Client: Which residue stands out at this site on the MOSC domain-containing protein from Prosthecobacter?

Consultant: A strand arginine, met by several side chains of the starting nanobody. Every structure here is modelled, and every verdict on binding is a prediction drawn from it, not a measurement.

Client: The target sequence is: MPVLEAIYIAPARGQPMQRVERVVAMAGQGLVGDRYAAGLGYYSGRYDCEVTLIEAEVLESVAGEDHLPVLEGQHRRNLVTRGLDLRSLQGQRLKIGEVLLEYHRPRPPCDYLQRITQPGMTKALGRGAGIGMRVICGGLLREGMVINVEETASFTRWLP

The starting nanobody is: QVQLAETGGGLVQPGGARTLSCAASESISNFDIMGWYRQAPGKPRELVAEITDGGSTYYGDSLKGRFTISRDNAANTVNLQMNNLAPEDTALYYCNAARYTPGRAPEYWGQGTQVTVSS

In silico complex, binder last:
């Protein structure tokens, strides 16, 4: 069963991520208390990085094989998932309790991430650096919640 | 300084019902999340129920639909309706609230109110 293993938020660009047991997701905005919801994130504004996700399996590989400190939020993603292939979610949604997230785009590692962490972080994360999603329906997120993958087929029937 | 006060505890017979109320020293709309936890003697504290300012709810696994959390904006309380109470529901019930600031989620706790279910 895919699960939400950890939740991280940060006050602003360049500030450390803080792990929280629970958080409120806001439709069209992101997570309450996070840098993206307040418009203070690196990609804030019209680029719409509402929520970012990364796989726990990727973090464990980077920590164990590349010896980089990534297990305490250094990856700078909001939601850490387990048992879910994030790269396969294009065109799909995640339901977590009452929260509905929709795949937005891949989040490849970038120079900014390496500048605020360690040399080699960008290369080590590679294609596993995670994805961005939009909040379609808000609500409560809590560590340990089950993640359900849903297709957006019915959503696309209503677009002009 | 945020203060939370629980009321409604007491002795109740098995199968009975009880409503707990949590009053806050400021508007309950100022908190992103409010909820109830409980702790029985010798056991870890566990989540009972929580509700967001927007009305989203989440219930602990052991409750099986017997408990309902709600907001009462007129009374400025968050209430826990408990039905079909059993001896295993005997615990100290705590009100909890969280107000998010950038990068943080500070929490506030009440002192607790005792609910005792006995024949």
């Amino acid at each position: 069963m895919p699960v939400l293993e950890a939740i991280y938020i940060a006050p602003a660009r360049g500030q450390p991520m803080q792990r929280v047991e629970r958080v409120v997701a806001m439709a069209g905005q992101g997570l309450v208390g996070d840098r993206y919801a307040a418009g203070l994130g690196y990609y804030s504004g019209r680029y719409d990085c509402e929520v970012t996700l990364i796989e726990a399996e990727v973090l464990e590989s980077v920590a164990g094989e590349d010896h980089l400190p990534v297990l305490e939020g250094q990856h700078r993603r909001n939601l850490v998932t387990r048992g879910l292939d994030l790269r396969s979610l294009q065109g799909q949604r995640l339901k977590i309790g009452e929260v509905l997230l929709e795949y937005h785009r891949p989040r490849p590692p970038c120079d900014y991430l390496q500048r605020i962490t360690q040399p080699g972080m960008t290369k080590a994360l590679g294609r596993g650096a995670g994805i961005g999603m939009r909040v379609i329906c808000g609500g409560l997120l809590r560590e340990g919640m089950v993640i359900n993958v849903e297709e957006t087929a019915s959503f696309t029937r209503w677009l002009p | 300084q945020v203060q939370l006060a629980e009321t409604g505890g007491g002795l109740v017979q098995p199968g009975g019902a009880r409503t707990l109320s949590c009053a806050a020293s400021e508007s309950i709309s100022n908190f992103d999340i409010m909820g109830w936890y409980r702790q029985a003697p010798g056991k870890p504290r566990e989540l009972v129920a929580e509700i967001t300012d927007g009305g989203s709810t989440y219930y602990g696994d052991s409750l099986k639909g017997r408990f309902t959390i709600s907001r009462d904006n007129a009374a400025n309380t968050v209430n826990l309706q408990m039905n079909n109470l059993a001896p295993e529901d005997t615990a100290l019930y705590y009100c909890n609230a969280a107000r998010y600031t950038p990068g943080r989620a500070p929490e506030y706790w009440g002192q607790g109110t005792q609910v005792t279910v006995s024949s």

Numbering runs sequentially along each chain. How does predicted binding shift, if at all, with the binder mutation Y58D?

Consultant: Sharply downward. In CDR2, Tyr58 lies against the target's Leu140, Arg142 and Met145, and the aspartate mutant has no reliable pose. Losing that packing may be the cost in this background.

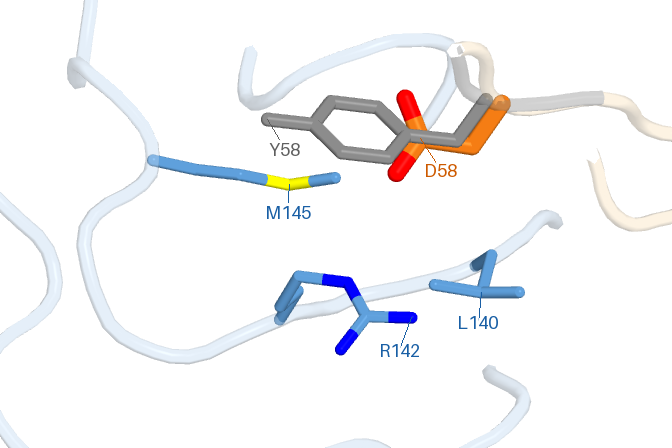
Y58D beside target Leu140, Arg142 and Met145, with the old side chain gray, the new one orange and target residues blue. Only one of the repeated predictions is pictured each time, with dashes for its possible hydrogen bonds; the text follows the consensus of the predictions, so the two can differ.

Client: What's the predicted effect of I33V+E50T?

Consultant: Strongly negative. Ile33 in CDR1 covers target Arg22, Val24 and Leu140, while Glu50 in CDR2 forms salt bridges with Arg22, that central arginine, and Arg142. No convincing pose remains, and either mutation could contribute.

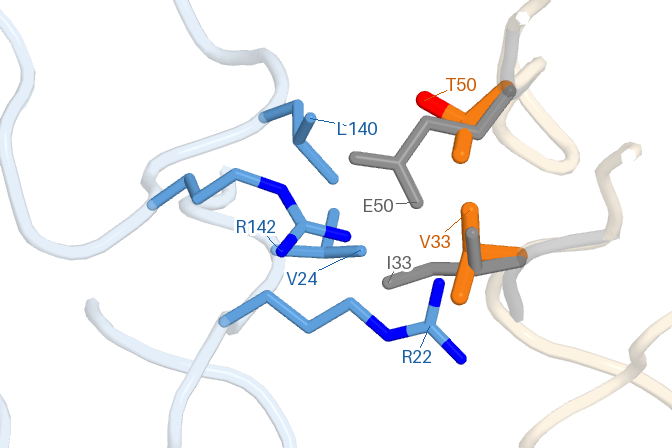
I33V+E50T overlaid on the earlier pose, near target Arg22, Val24, Leu140 and Arg142.

Client: Does D32E improve modelled recognition of the target?

Consultant: Yes, it improves. The binder's Asp32 in CDR1 only grazes target Val24 and Val32, whereas glutamate packs against Val32, probably thanks to its extra methylene. This becomes the running best.

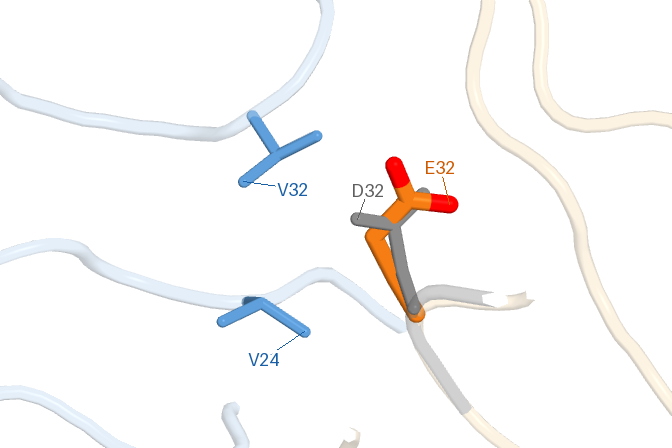
D32E beside target Val24 and Val32.

Client: Is predicted binding increased, decreased or unchanged by S56A+Y58V+P106T?

Consultant: Greatly increased. In CDR2, Ala56 still touches target Gly139 but gives up serine's hydrogen bonds to Glu98 and the Leu140 backbone. Val58 keeps Leu140 and Met145 while leaving Arg142, against which the binder's Glu50 now packs. CDR3 position 106 has no lasting contact either way, and the binder's Tyr100 loses a hydrogen bond to the Val23 backbone. These contacts don't readily explain the gain, and all three mutations carry forward together.

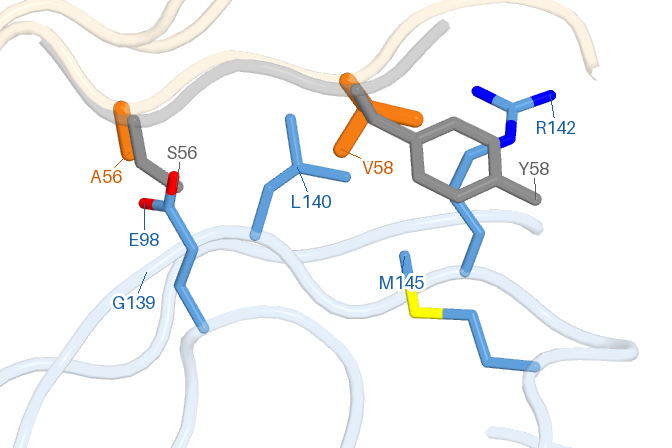
Y58V and S56A with target Glu98, Gly139, Leu140, Arg142 and Met145.

Client: How does computed binding shift with T57N+Y100F+R104F?

Consultant: Downward from the running best. In CDR3, Phe100 keeps tyrosine's packing on target Val23 and Val32 and adds Ile9, but loses the hydrogen bond to the Arg22 backbone. Positions 57 and 104 make only glancing contacts before and after.

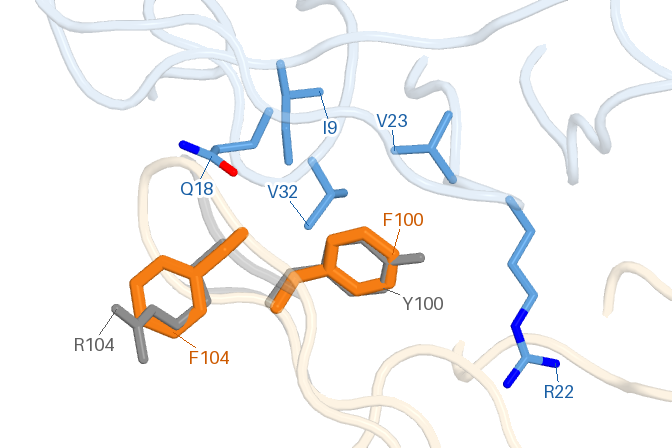
Y100F and R104F near target Ile9, Gln18, Arg22, Val23 and Val32.

Client: What's the predicted effect of Y100F+R104W?

Consultant: Negative. Trp104 rests on target Gln18, which arginine only brushed, but Phe100 again lacks the backbone hydrogen bond. The missing hydroxyl is a plausible cause, though both Phe100 mutants also remove the binder's Arg104.

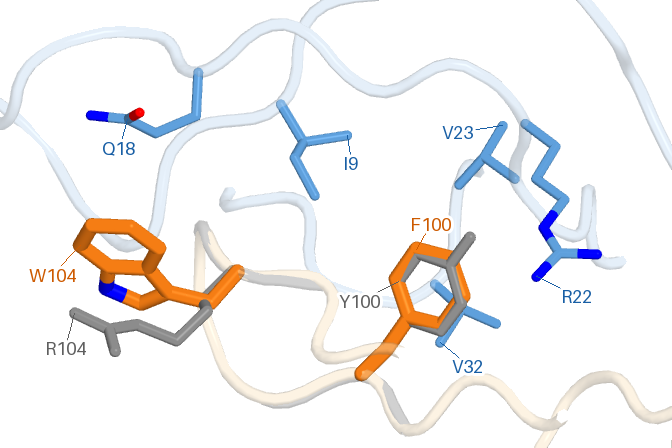
Y100F+R104W near target Ile9, Gln18, Arg22, Val23 and Val32.

Client: Is A56I+V58A+Y100H expected to improve recognition?

Consultant: No, it worsens greatly, with no dependable pose. The mutant adds bulk beside target Gly139, trims the cover over Leu140 and Met145, and replaces the tyrosine reaching Arg22's backbone. Their shares can't be separated.

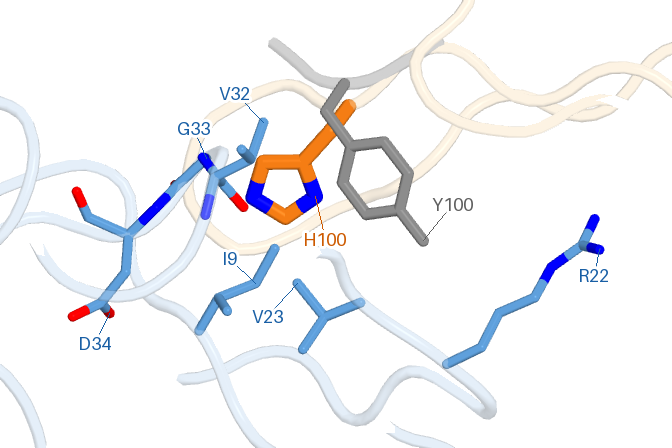
Y100H overlaid on the earlier pose, near target Arg22, Val23 and Val32.

Client: How would you classify predicted binding with I33Y+A105R?

Consultant: Greatly decreased, and the placement is uncertain. Tyrosine may crowd the space Ile33 fills against target Arg22, Val24 and Leu140. CDR3's Ala105 only skims Gln18 and Val20, and arginine there could add unwelcome bulk and charge.

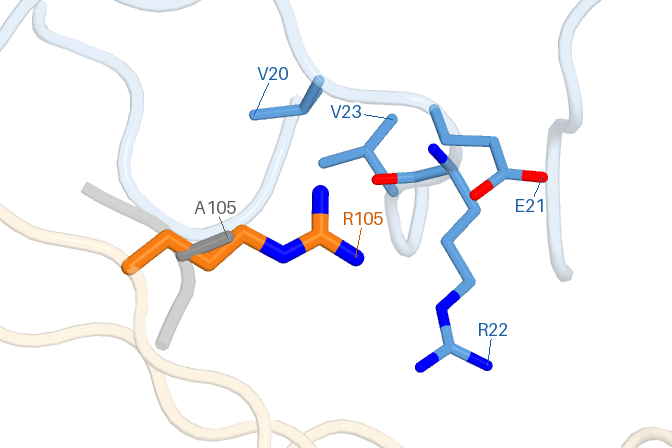
A105R overlaid on the earlier pose, near target Val20, Glu21, Arg22 and Val23.

Client: Which way does modelled binding move with I33V alone?

Consultant: Downward. Valine keeps target Leu140 but no longer reaches Arg22 or Val24, and the binder's Thr52 also loses Val24. Isoleucine's extra carbon seems to fill useful space.

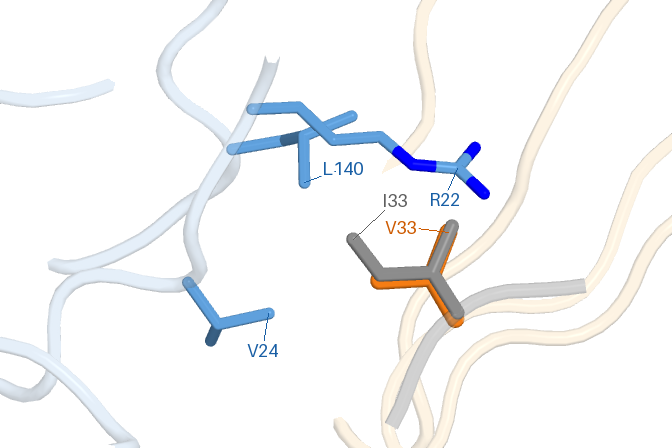
I33V with target Arg22, Val24 and Leu140.

Client: What's the computed effect of G103I+R104H?

Consultant: Strongly negative, without a credible pose. CDR3's Gly103 hydrogen-bonds backbone to backbone with target Gly33, while Arg104 merely brushes Ile9 and Gln18. A branched side chain may prevent that close approach, though histidine's part is unknown.

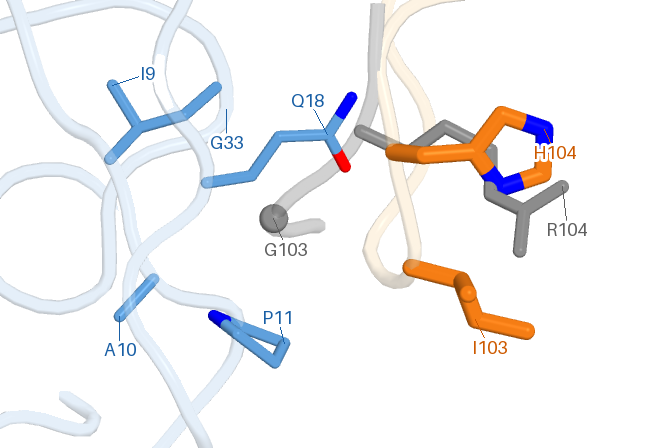
G103I+R104H overlaid on the earlier pose, near target Ile9, Pro11, Gln18 and Gly33.

Client: Does D53S+E107D improve predicted recognition?

Consultant: Yes, it improves, and both join the running best. CDR2 position 53 has no persistent contact either way. In CDR3, Asp107 keeps glutamate's salt bridge to target Arg22 without sitting close to Glu21, although framework Tyr37 loses its hydrogen bond to Arg22. Reduced repulsion could explain the gain, but neither mutation is isolated.

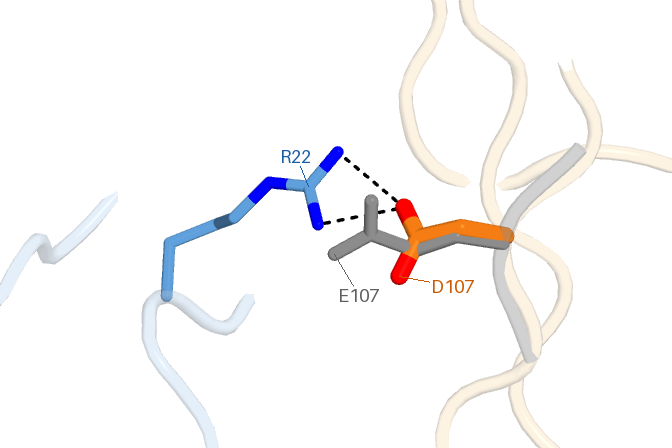
E107D beside target Arg22.

Client: Is computed binding increased, decreased or unchanged with A56K+N96D+G103F?

Consultant: Greatly decreased, with no settled pose. Ala56 now only grazes target Gly139 and Leu140, CDR3's Asn96 hydrogen-bonds to Arg22, and Gly103 pairs with Gly33. Bulk at 103 is again a suspect, but either added charge could matter.

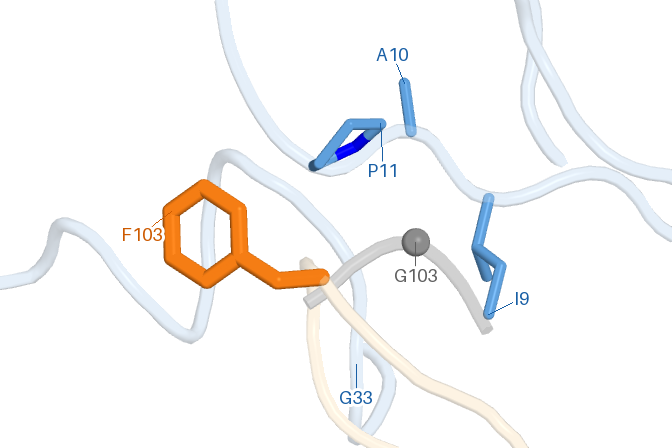
G103F overlaid on the earlier pose, near target Ile9, Ala10, Pro11 and Gly33.

Client: How does predicted binding shift with T52S+Y100G?

Consultant: Far downward. In CDR2, Ser52 keeps target Leu140 but loses Val24. Gly100 gives up the hydrogen bond and packing, only skimming Val32. The binder moves, parting its Pro102 from Pro11 and its Gly103 from Gly33, which suggests the tyrosine helps seat CDR3.

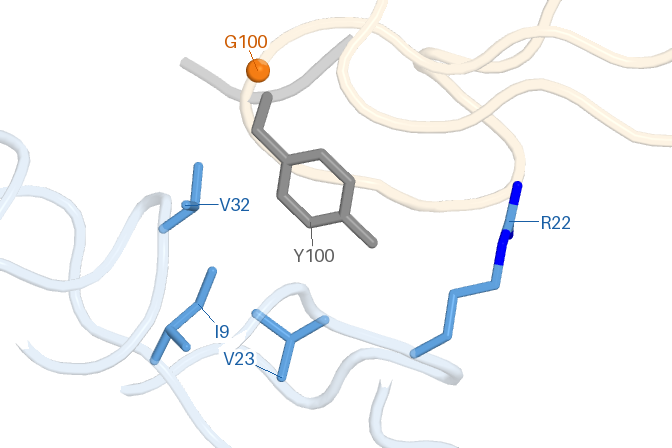
Y100G with target Ile9, Arg22, Val23 and Val32.

Client: What's the modelled effect of A56S+V58D+A105Q?

Consultant: Neutral, roughly, so the running best stays. Ser56 regains its hydrogen bonds to target Glu98 and Leu140, Asp58 trades Leu140 packing for a salt bridge with Arg142, and Gln105 settles against Val20. Meanwhile the binder's Ile33 loses Arg22, Tyr37 loses Arg142 and Glu50 loses Leu140, so gains and losses may cancel. Unlike in the starting design, aspartate at 58 is tolerated in this company.

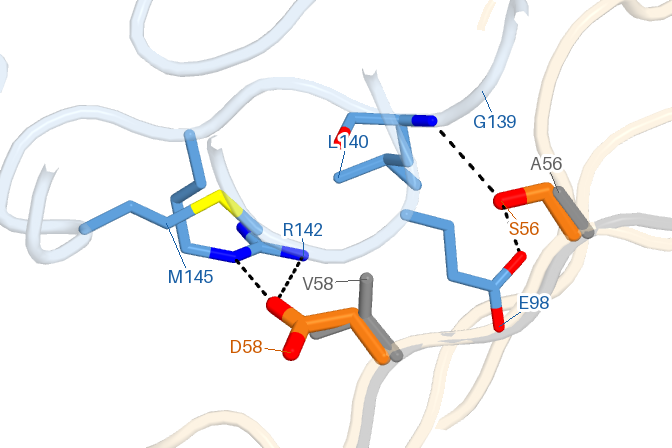
V58D and A56S with target Glu98, Gly139, Leu140, Arg142 and Met145.

Client: Is recognition predicted to improve with E50R+Y100A?

Consultant: No, it worsens sharply, and no trustworthy pose emerges. Arginine replaces the acid bridging target Arg22 and Arg142, probably turning attraction into repulsion, while alanine removes the binder's Tyr100 ring and hydroxyl.

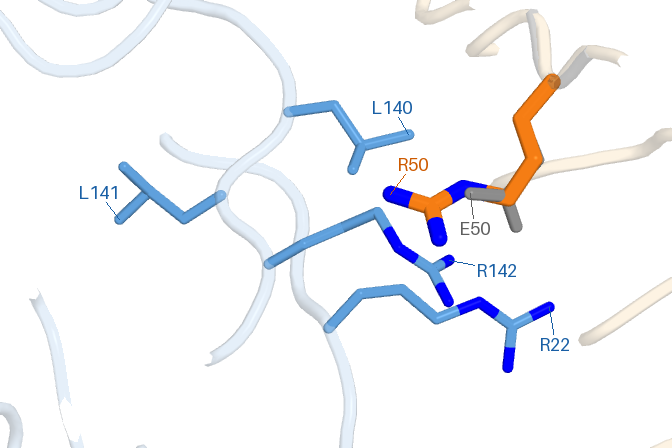
E50R overlaid on the earlier pose, near target Arg22, Leu140 and Arg142.

Client: How would you classify expected binding with E50Y+T52I+Y100L?

Consultant: Greatly decreased, again without a reliable pose. Tyr50 can't form glutamate's salt bridges, Ile52 adds bulk by target Val24 and Leu140, and Leu100 has no hydroxyl for the Arg22 backbone. Any of these could contribute.

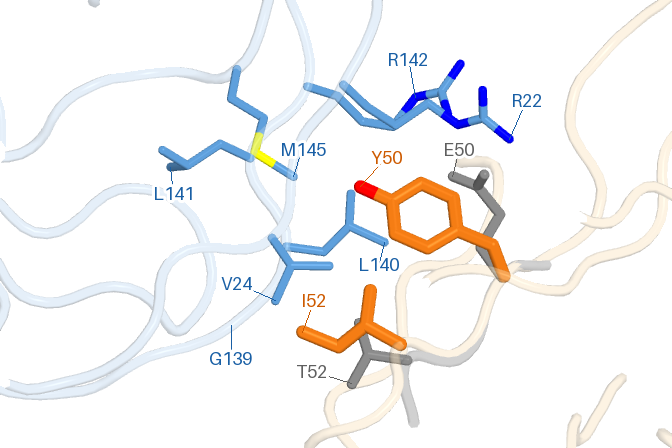
E50Y and T52I overlaid on the earlier pose, near target Arg22, Val24, Leu140 and Arg142.

Client: How does predicted binding shift with E32L?

Consultant: Downward. Leucine keeps the packing on target Val32 and adds Val24, so the contacts don't explain the drop.

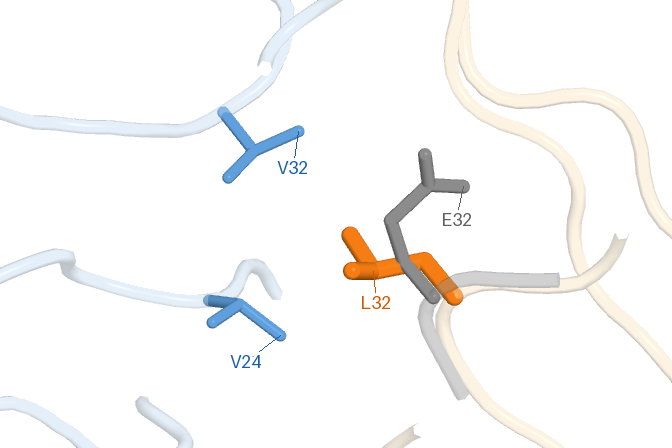
E32L beside target Val24 and Val32.

Client: Which design is best overall?

Consultant: The one carrying D32E+D53S+S56A+Y58V+P106T+E107D. It has a confident modelled interface and is predicted to bind far better than the start.

Its sequence is: QVQLAETGGGLVQPGGARTLSCAASESISNFEIMGWYRQAPGKPRELVAEITSGGATVYGDSLKGRFTISRDNAANTVNLQMNNLAPEDTALYYCNAARYTPGRATDYWGQGTQVTVSS

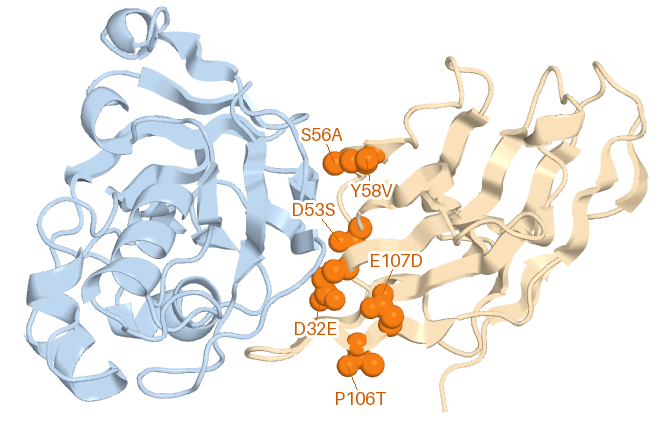
The final complex, with the target pale blue, the binder pale orange and side chains that differ from the start as orange spheres.

Client: What does this target want from a binder?

Consultant: The predictions favor acidic and hydrogen-bonding partners for its Arg22 and Arg142. The binder's Glu50 bridges both, Asp107 and Asn96 meet Arg22, and Tyr37 and Leu47 meet Arg142. Beside these, they favor modestly sized side chains: Ile33 and Thr52 over target Val24 and Leu140, and Val58 over Leu140 and Met145, though position 58 depends on context. At binder position 32, glutamate beats both aspartate and leucine.

In CDR3, they favor Tyr100, with its ring on target Val23 and Val32 and a hydrogen bond to Arg22's backbone, followed by Pro102 against Pro11 and Gly103 against Gly33. They argue against shortening Ile33 and against replacing Glu50, Tyr100 or Gly103, although those replacements always came with other mutations. Extra hydrophobic contact alone doesn't guarantee better predicted binding.